# Shaping a nanobody against a cyanobacterial HTH protein

The target is an HTH domain-containing protein from *Cyanobium usitatum*.

Target sequence: MDFRKLCSALRLLETQGGDARIADAQIIALLMERGPQTYEQLCSHLALSNSAVSRTVQRLSAINRKGKPGFGLVAVERDPREGRRYLALLSQRGRVFLDGIEAS

Starting nanobody, numbered sequentially along the chain: QVQLQESGGGLVQPGGSLRLSCAASGDISKFNILGWYRQSPGKQRELVATISKRGSTYHVYSVKGRFTISRENAKNAWYLQMNSLKPEDTGVYYCHALSVRLGSSWGQGTQVTVSS

Co-folded model of the target and the binder:
């Protein structure tokens, strides 16, 4: 995990308000470093349970598991090669905010 | 403290257009992110569009192709051009500026009403 990417993930979460958790920053930083990831890859790279990854991705998404707005920094899309599998990736909103934060 | 003031709201028929303006009391080039949010009665404030310091833009799906955010640093202003307005676009529109160092600044809001 690149230290600069972790710092950027923390700054991004800070700009959104609300309570950020360690796993939020870890997932964002990994997606910045490696691009789209399956839930299995997130579990493996971060040593997180399936439930922890699922809860965190939902918190980072536009709509959380309670049907209320989440951070809106991560999107989930079907894997084009395997339709039963999903990929987590930075949302378009998240990329625009990162562009503003890292403008140098 | 930078103060923000919206203008350009009003009553318009479906299919019509409005242009919202946000005037800032200071230099907007220092903000990392500029944006427009809206709040309909009984709902939470939601992002409509945003533009980064470097010019990258994002529009929510419900307004993409109809609304366009733009900025004029020289005038310390940014805009929301709203075309093909629908009744579901009705709400109070707020301009927003975000600095990583200084936090968020918000305008007081301008009412947009789309009805026949």
């Amino acid at each position: 995990m690149d230290f600069r990417k972790l710092c950027s993930a923390l700054r991004l979460l800070e700009t959104q308000g609300g309570d950020a958790r360690i796993a939020d920053a870890q997932i964002i930083a990994l997606l910045m470093e490696r691009g789209p990831q399956t839930y299995e890859q997130l579990c493996s790279h971060l040593a997180l349970s399936n439930s922890a990854v699922s809860r965190t991705v939902q918190r980072l998404s536009a709509i959380n598991r309670k049907g209320k707005p989440g951070f809106g920094l991560v999107a989930v899309e079907r894997d084009p090669r395997e339709g039963r599998r999903y990929l987590a990736l930075l949302s378009q909103r998240g990329r625009v905010f990162l562009d503003g934060i890292e403008a140098s | 403290q930078v103060q923000l003031q919206e203008s350009g709201g009003g009553l318009v028929q479906p299919g019509g257009s409005l242009r919202l303006s946000c005037a800032a009391s200071g230099d907007i080039s220092k903000f990392n992110i500029l944006g427009w949010y809206r709040q309909s009665p009984g709902k939470q404030r939601e992002l409509v569009a945003t533009i980064s310091k470097r010019g990258s833009t994002y529009h929510v799906y419900s307004v993409k192709g109809r609304f366009t955010i733009s900025r004029e640093n020289a005038k310390n202003a940014w805009y929301l051009q709203m075309n093909s307005l629908k009744p579901e676009d009705t709400g109070v529109y707020y301009c927003h500026a975000l600095s990583v160092r200084l936090g968020s600044s918000w305008g007081q809001g301008t009412q947009v009403t789309v009805s026949s």

All structures and binding outcomes here are computed predictions, not measurements.

## CDR1 and CDR2 along the target's C-terminal helix

The binder's Ile33, in CDR1, rests on the target's Phe97, while its Tyr58, in CDR2, lies across the target's Gln92, Arg93 and Val96. Does a design with Ile33 to Phe and Tyr58 to Val retain less affinity than the start?

Yes, it is predicted to retain far less, and no reliable complex emerges. Phenylalanine may be too bulky or valine too short, but the pair cannot be separated.

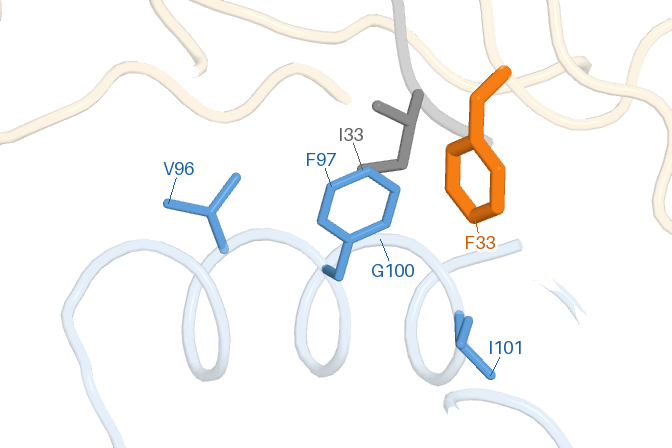
Ile33 to Phe near the target's Val96, Phe97, Gly100 and Ile101, with the old side chain gray, the new one orange and target residues blue. Dashes in these pictures mark polar contacts in a single prediction; only those that persist from model to model count as bonds in the text.

In CDR3, the binder's Leu98 touches the target's Thr15. Would Leu98 to Arg, together with Ile33 to Leu beside the target's Phe97, count as affinity maturation?

No, predicted affinity erodes sharply, and the binding pose becomes uncertain. Leucine closely resembles isoleucine, so the new charge at position 98 is the likelier cause.

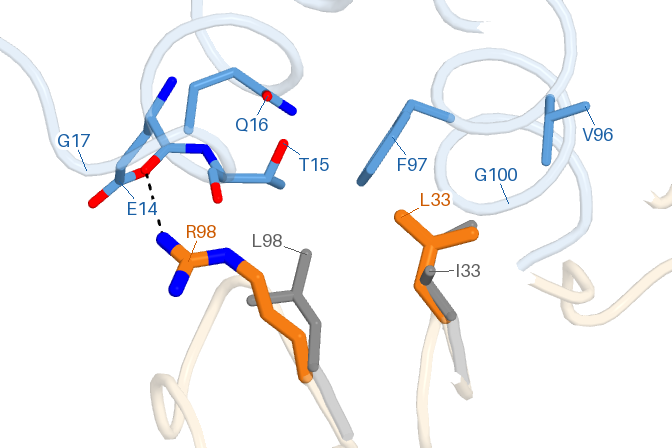
Leu98 to Arg and Ile33 to Leu, with the target's Glu14, Thr15, Phe97 and Gly100.

Is binding better after Tyr58 to Leu alone, which replaces the binder's ring over the target's Gln92, Arg93 and Val96?

It is not. Predicted binding is much worse, with no dependable pose. This patch is partly polar, and a purely greasy side chain may suit it less than tyrosine does.

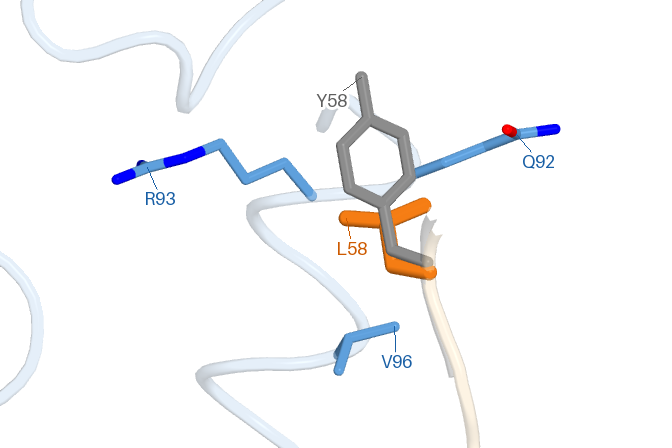
Tyr58 to Leu, laid onto the earlier pose beside the target's Gln92, Arg93 and Val96.

The binder's Ser52 and Ser56, both in CDR2, hydrogen-bond to the target's Asp99, and Ser56 also touches Val96. Does a design with Ser52 to Lys and Ser56 to Val hold less affinity?

Yes, far less in the prediction, which cannot place the binder with confidence. Lysine could in principle pair with aspartate, but these close contacts may leave little room for larger side chains.

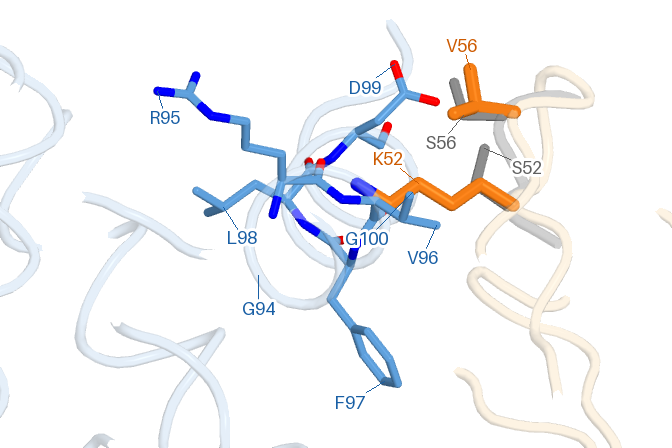
Ser52 to Lys and Ser56 to Val, laid onto the earlier pose near the target's Val96, Asp99 and Gly100.

The binder's Arg54, also in CDR2, forms a salt bridge with the target's Asp99 and leans on Ala103. Would Arg54 to Ser be an affinity-maturing change?

No, computed affinity falls steeply and no clear pose remains. Serine may be too short to keep a useful polar contact with Asp99 from here.

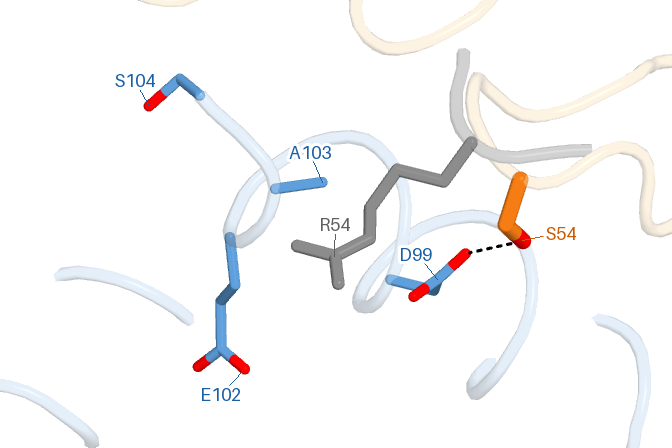
Arg54 to Ser, with the target's Asp99, Glu102, Ala103 and Ser104.

Is binding better after Ile33 to Tyr, against the target's Phe97, and Ser52 to Arg, at the hydrogen bond to the target's Asp99?

No, it is predicted to be much worse, without a convincing complex. Both changes add bulk, and both echo earlier losses: a ring at 33 and a long positive side chain at 52. Either could be responsible.

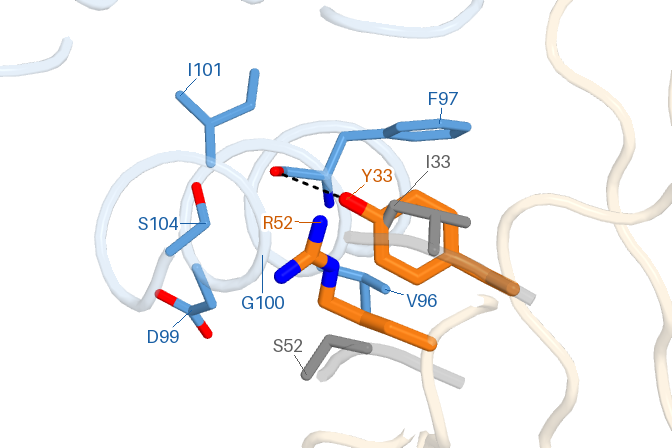
Ile33 to Tyr and Ser52 to Arg, with the target's Val96, Phe97, Asp99 and Gly100.

## CDR3 and the target's N-terminal helix

The binder's Asn32, in CDR1, sits on the target's Gly100 and hydrogen-bonds to its backbone, while Leu98 meets the target's Thr15. Does a design with Asn32 to Lys and Leu98 to Tyr retain less affinity?

Yes, much less is predicted, and the pose is unreliable. Lysine may be unable to copy asparagine's short backbone contact, though this design alone cannot assign the loss.

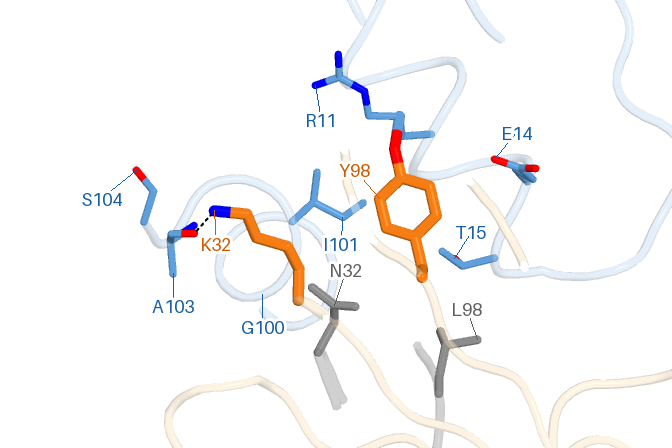
Asn32 to Lys and Leu98 to Tyr, with the target's Glu14, Thr15, Gly100 and Ile101.

Would Leu98 to Tyr by itself, at that same contact with the target's Thr15, mature affinity?

Yes, predicted affinity rises greatly, and this becomes the best design so far. Tyr98 keeps the Thr15 contact, and also packs against the target's Glu14 and hydrogen-bonds to it. Elsewhere, the binder's Ile33 now reaches Gly100 and its framework Leu47 reaches Phe97. A broad ring with a polar tip seems well matched to this polar patch. The comparison also points to Lys32 as the cause of the previous loss.

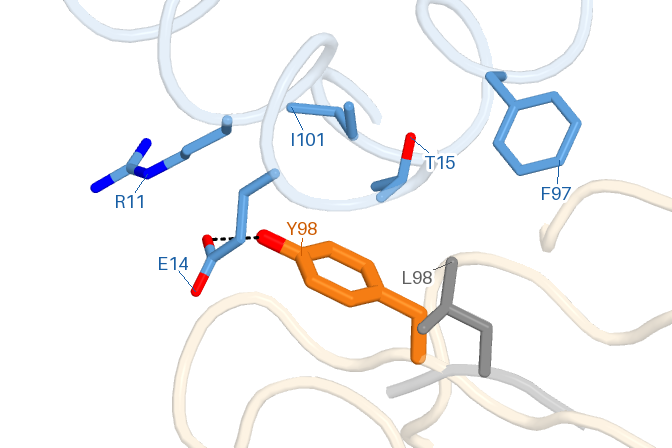
Leu98 to Tyr, with the target's Arg11, Glu14, Thr15, Phe97 and Ile101.

## Around the target's Asp99, Phe97 and Gly100

With Tyr98 carried forward, the binder's Lys53 in CDR2 touches the target's Ala103 and hydrogen-bonds to the backbone of the target's Ser104. Arg54 contacts Asp99 and Ala103 and bonds to the Glu102 backbone. Is binding better after Lys53 to Leu and Arg54 to Asn?

It is not: predicted binding is far worse, with no settled pose. Leucine's side chain cannot hydrogen-bond and asparagine cannot form a salt bridge, but their separate effects are unresolved here.

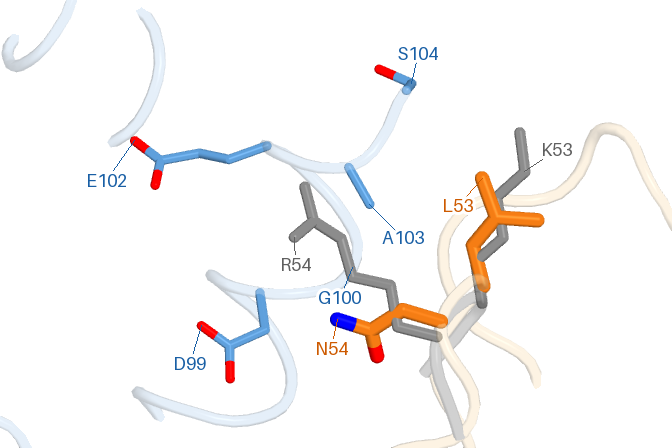
Lys53 to Leu and Arg54 to Asn, with the target's Asp99, Glu102, Ala103 and Ser104.

Arg54 to Tyr replaces the binder's salt bridge to the target's Asp99, and Tyr58 to Ala trims the side chain covering Gln92, Arg93 and Val96. Does this design retain less affinity than the best design so far?

Yes, far less by prediction, and its placement is uncertain. A rigid ring may fit poorly beside Asp99, and alanine probably leaves the other patch uncovered.

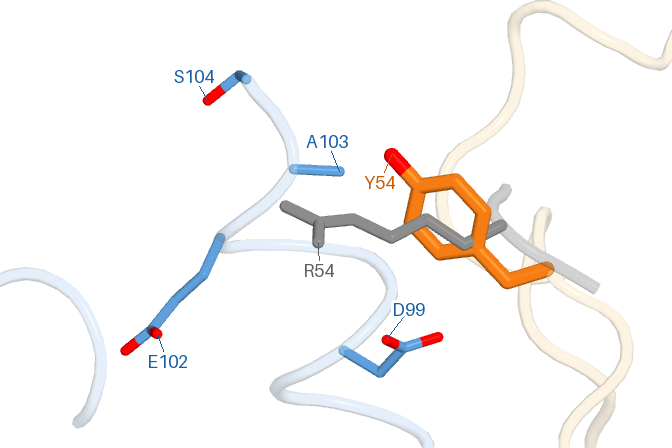
Arg54 to Tyr, with the target's Asp99, Glu102, Ala103 and Ser104.

The binder's Ile33 now contacts the target's Phe97 and Gly100, and Ser56 still touches Val96 and bonds to Asp99. Would Ile33 to Leu with Ser56 to Ala mature affinity?

Yes, predicted affinity improves, and both changes join Tyr98 in the best design so far. Leu33 keeps the same partners, while Ala56 stays on Val96 and gives up the hydrogen bond, which appears dispensable. A better nonpolar fit is plausible, but neither change can claim the gain alone.

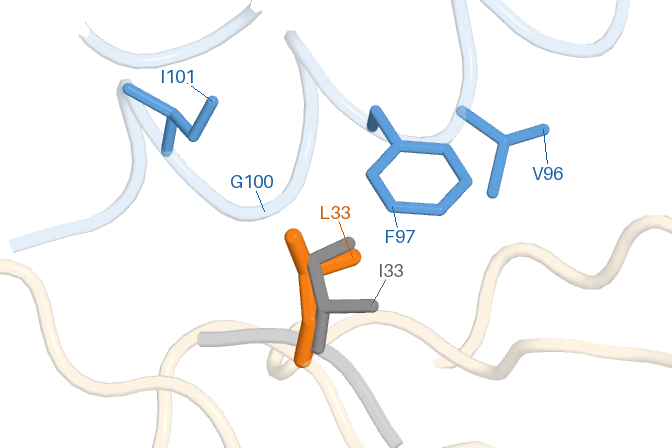
Ile33 to Leu, with the target's Val96, Phe97, Gly100 and Ile101.

The binder's Lys30 in CDR1 and its own Ser104 in CDR3 make no lasting contact with the target. Is binding better after Lys30 to Arg and Ser104 to Gly?

Not better: predicted binding is about the same, and neither change is kept. The new residues also lack steady contacts, which probably explains the flat result.

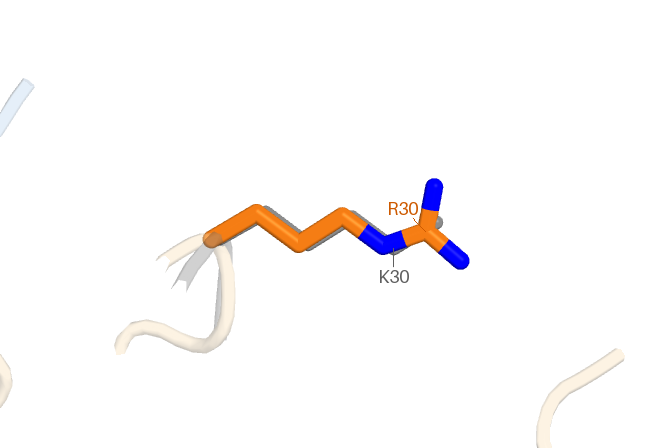
Lys30 to Arg, with no target residue near enough to be drawn.

The binder's Leu33 lies against the target's Phe97 and Gly100. Does a design with Leu33 to Met retain less affinity?

Yes, it is predicted to retain less. Methionine keeps both partners and adds Val96, so the contacts do not explain the drop. Its flexible chain may cost more to hold still than branched leucine.

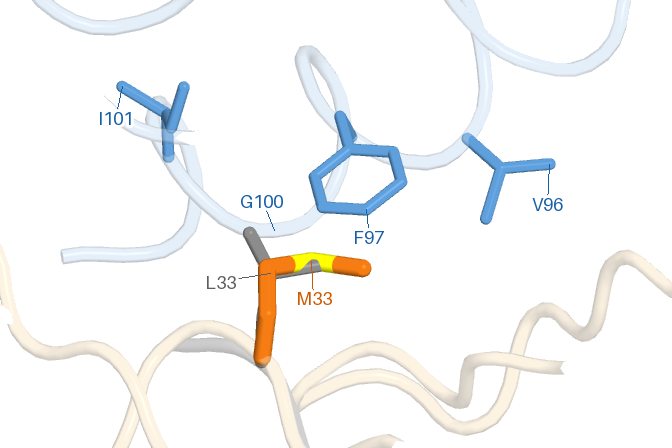
Leu33 to Met, with the target's Val96, Phe97, Gly100 and Ile101.

The binder's Asn32 now bonds to the backbone of the target's Gly100 and Ala103 and touches Ile101, while Lys53 holds the target's Ala103 and Ser104. Would Asn32 to Phe with Lys53 to Val be affinity-maturing?

No, modelled affinity drops heavily and no trustworthy pose is found. Neither new side chain can hydrogen-bond, which likely matters where the target exposes its backbone.

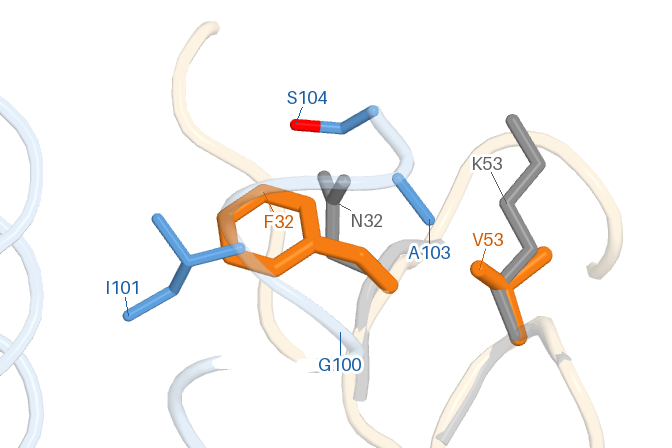
Asn32 to Phe and Lys53 to Val, with the target's Gly100, Ile101, Ala103 and Ser104.

## The helix face and its polar edges

Is binding better after Leu33 to Lys, at the binder's contact with the target's Phe97 and Gly100, and Tyr98 to His, where it bonds to Glu14 and touches Thr15?

No, the prediction is far worse, and the complex is poorly defined. Lysine would bring a charge onto a nonpolar surface, and histidine may fall short of Glu14. Either or both could matter.

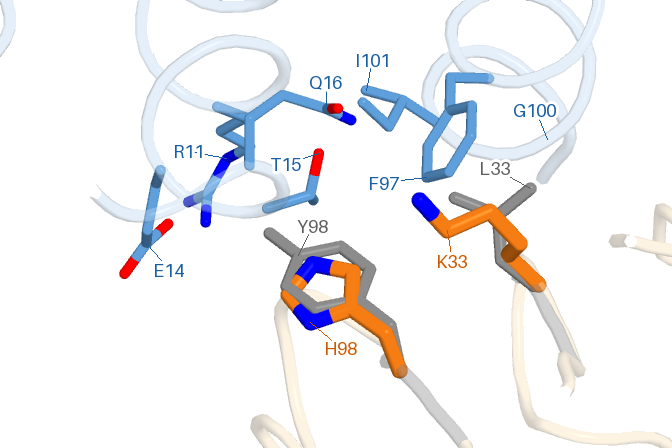
Leu33 to Lys and Tyr98 to His, laid onto the earlier pose near the target's Glu14, Thr15, Phe97 and Gly100.

The binder's Thr50, in CDR2, touches the target's Phe97, and Tyr58 still spans Gln92, Arg93 and Val96. Does a design with Thr50 to Ile and Tyr58 to Asp retain less affinity?

No, it is predicted to retain about the same, and it is not carried forward. Ile50 contacts both Val96 and Phe97, Asp58 keeps tyrosine's partners, and the backbone of the binder's Thr57 gains a hydrogen bond to Gln92. Aspartate may suit the positive Arg93 better than leucine did, or a gain at 50 may mask a loss at 58.

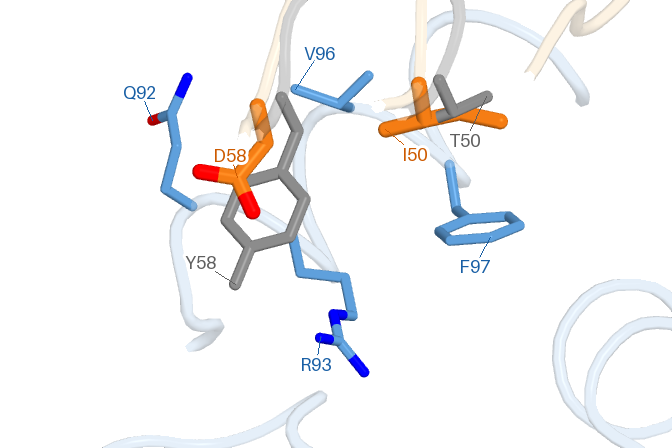
Tyr58 to Asp and Thr50 to Ile, with the target's Gln92, Arg93, Val96 and Phe97.

Would it mature affinity to combine Thr50 to Val, against the target's Phe97, with Arg54 to Asn, where the binder contacts Asp99, Glu102 and Ala103?

Yes, computed affinity improves, making this the best design so far. Val50 stays on Phe97, with a methyl in place of a hydroxyl, which should suit an aromatic neighbor. Asn54 contacts only Asp99, through packing and a hydrogen bond. The credit cannot be divided, but the salt bridge is evidently not essential, and suspicion for the earlier loss with Asn54 shifts toward Leu53.

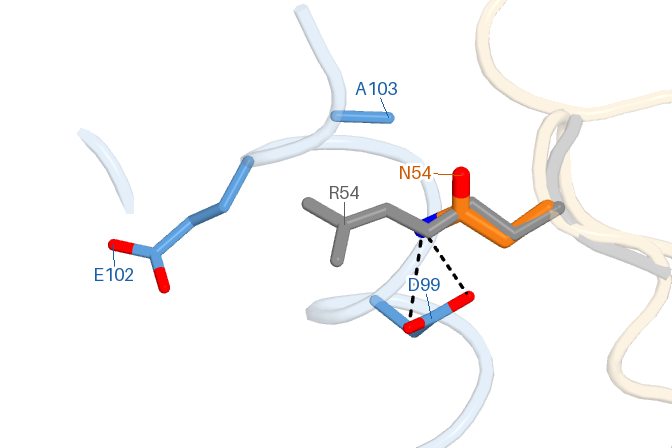
Arg54 to Asn, with the target's Asp99, Glu102 and Ala103.

In this design, the binder's Asn32 bonds to the backbone of the target's Gly100 and rests against Gly100 and Ile101. Is binding better after Asn32 to Ser?

It is not. Predicted binding is worse. Serine keeps the Gly100 contacts and makes a hydrogen bond to the target's Ser104, but no longer reaches Ile101. That lost packing may outweigh the new bond.

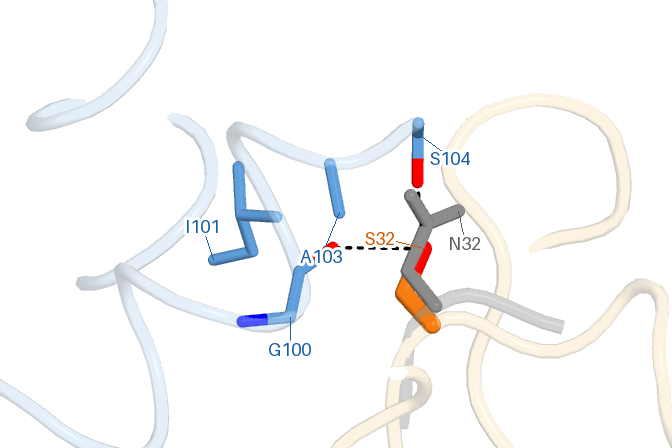
Asn32 to Ser, with the target's Gly100, Ile101, Ala103 and Ser104.

The binder's Leu33 now covers the target's Phe97, Gly100 and Ile101, and Tyr98 holds Glu14 and Thr15. Does a design with Leu33 to Gln and Tyr98 to Asn retain less affinity?

Yes, far less is predicted. Gln33 touches Phe97 and bonds to its backbone but loses the other partners, while Asn98 only grazes Thr15. The binder's Ser52 and Lys53 also stop packing against Asp99 and Ala103, respectively. Thinner contact at both changed sites seems to loosen the wider interface.

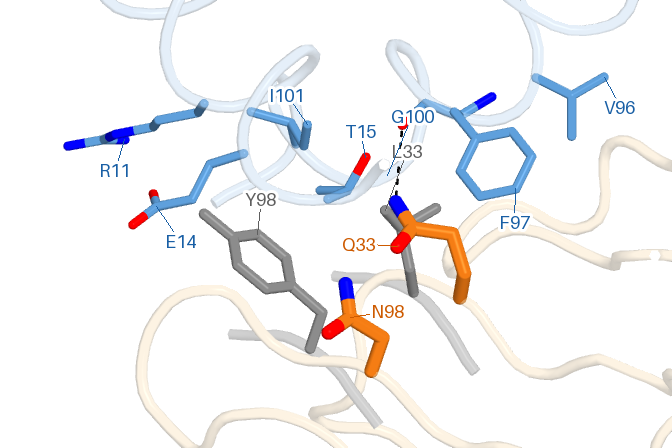
Leu33 to Gln and Tyr98 to Asn, with the target's Glu14, Thr15, Phe97, Gly100 and Ile101.

## What this target wants from a binder

The best design overall carries Ile33 to Leu, Thr50 to Val, Arg54 to Asn, Ser56 to Ala and Leu98 to Tyr. It has a confidently modelled interface and is predicted to bind far better than the start.

Its sequence is: QVQLQESGGGLVQPGGSLRLSCAASGDISKFNLLGWYRQSPGKQRELVAVISKNGATYHVYSVKGRFTISRENAKNAWYLQMNSLKPEDTGVYYCHAYSVRLGSSWGQGTQVTVSS

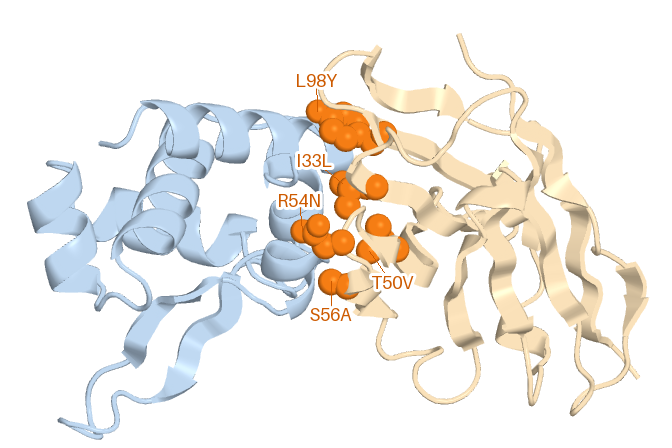
The whole final complex, with the target pale blue, the binder pale orange and side chains that differ from the start as orange spheres.

The predictions favor modest nonpolar side chains against the target's Val96, Phe97, Gly100 and Ile101, supplied by the binder's Leu33, Leu47, Val50, Ala56 and Val100. They also favor tyrosine at binder position 98, spanning the target's Glu14 and Thr15, the one change shown to help alone.

Around that core, the preferred binder residues can hydrogen-bond: Asn32 to the target's Gly100 backbone, Ser52 and Asn54 to Asp99, and Lys53 to the backbone of the target's Ser104. The binder's Tyr58 covers Gln92, Arg93 and Val96, although aspartate is tolerated there alongside Ile50.

As single changes, the predictions disfavor serine at binder positions 32 or 54, methionine at 33 and leucine at 58, and a paired comparison counts against lysine at 32. With less certainty, since these appear only in combinations, they advise against aromatic or polar residues at 33, long positive side chains at 52, nonpolar ones at 53, and arginine, histidine or asparagine at 98.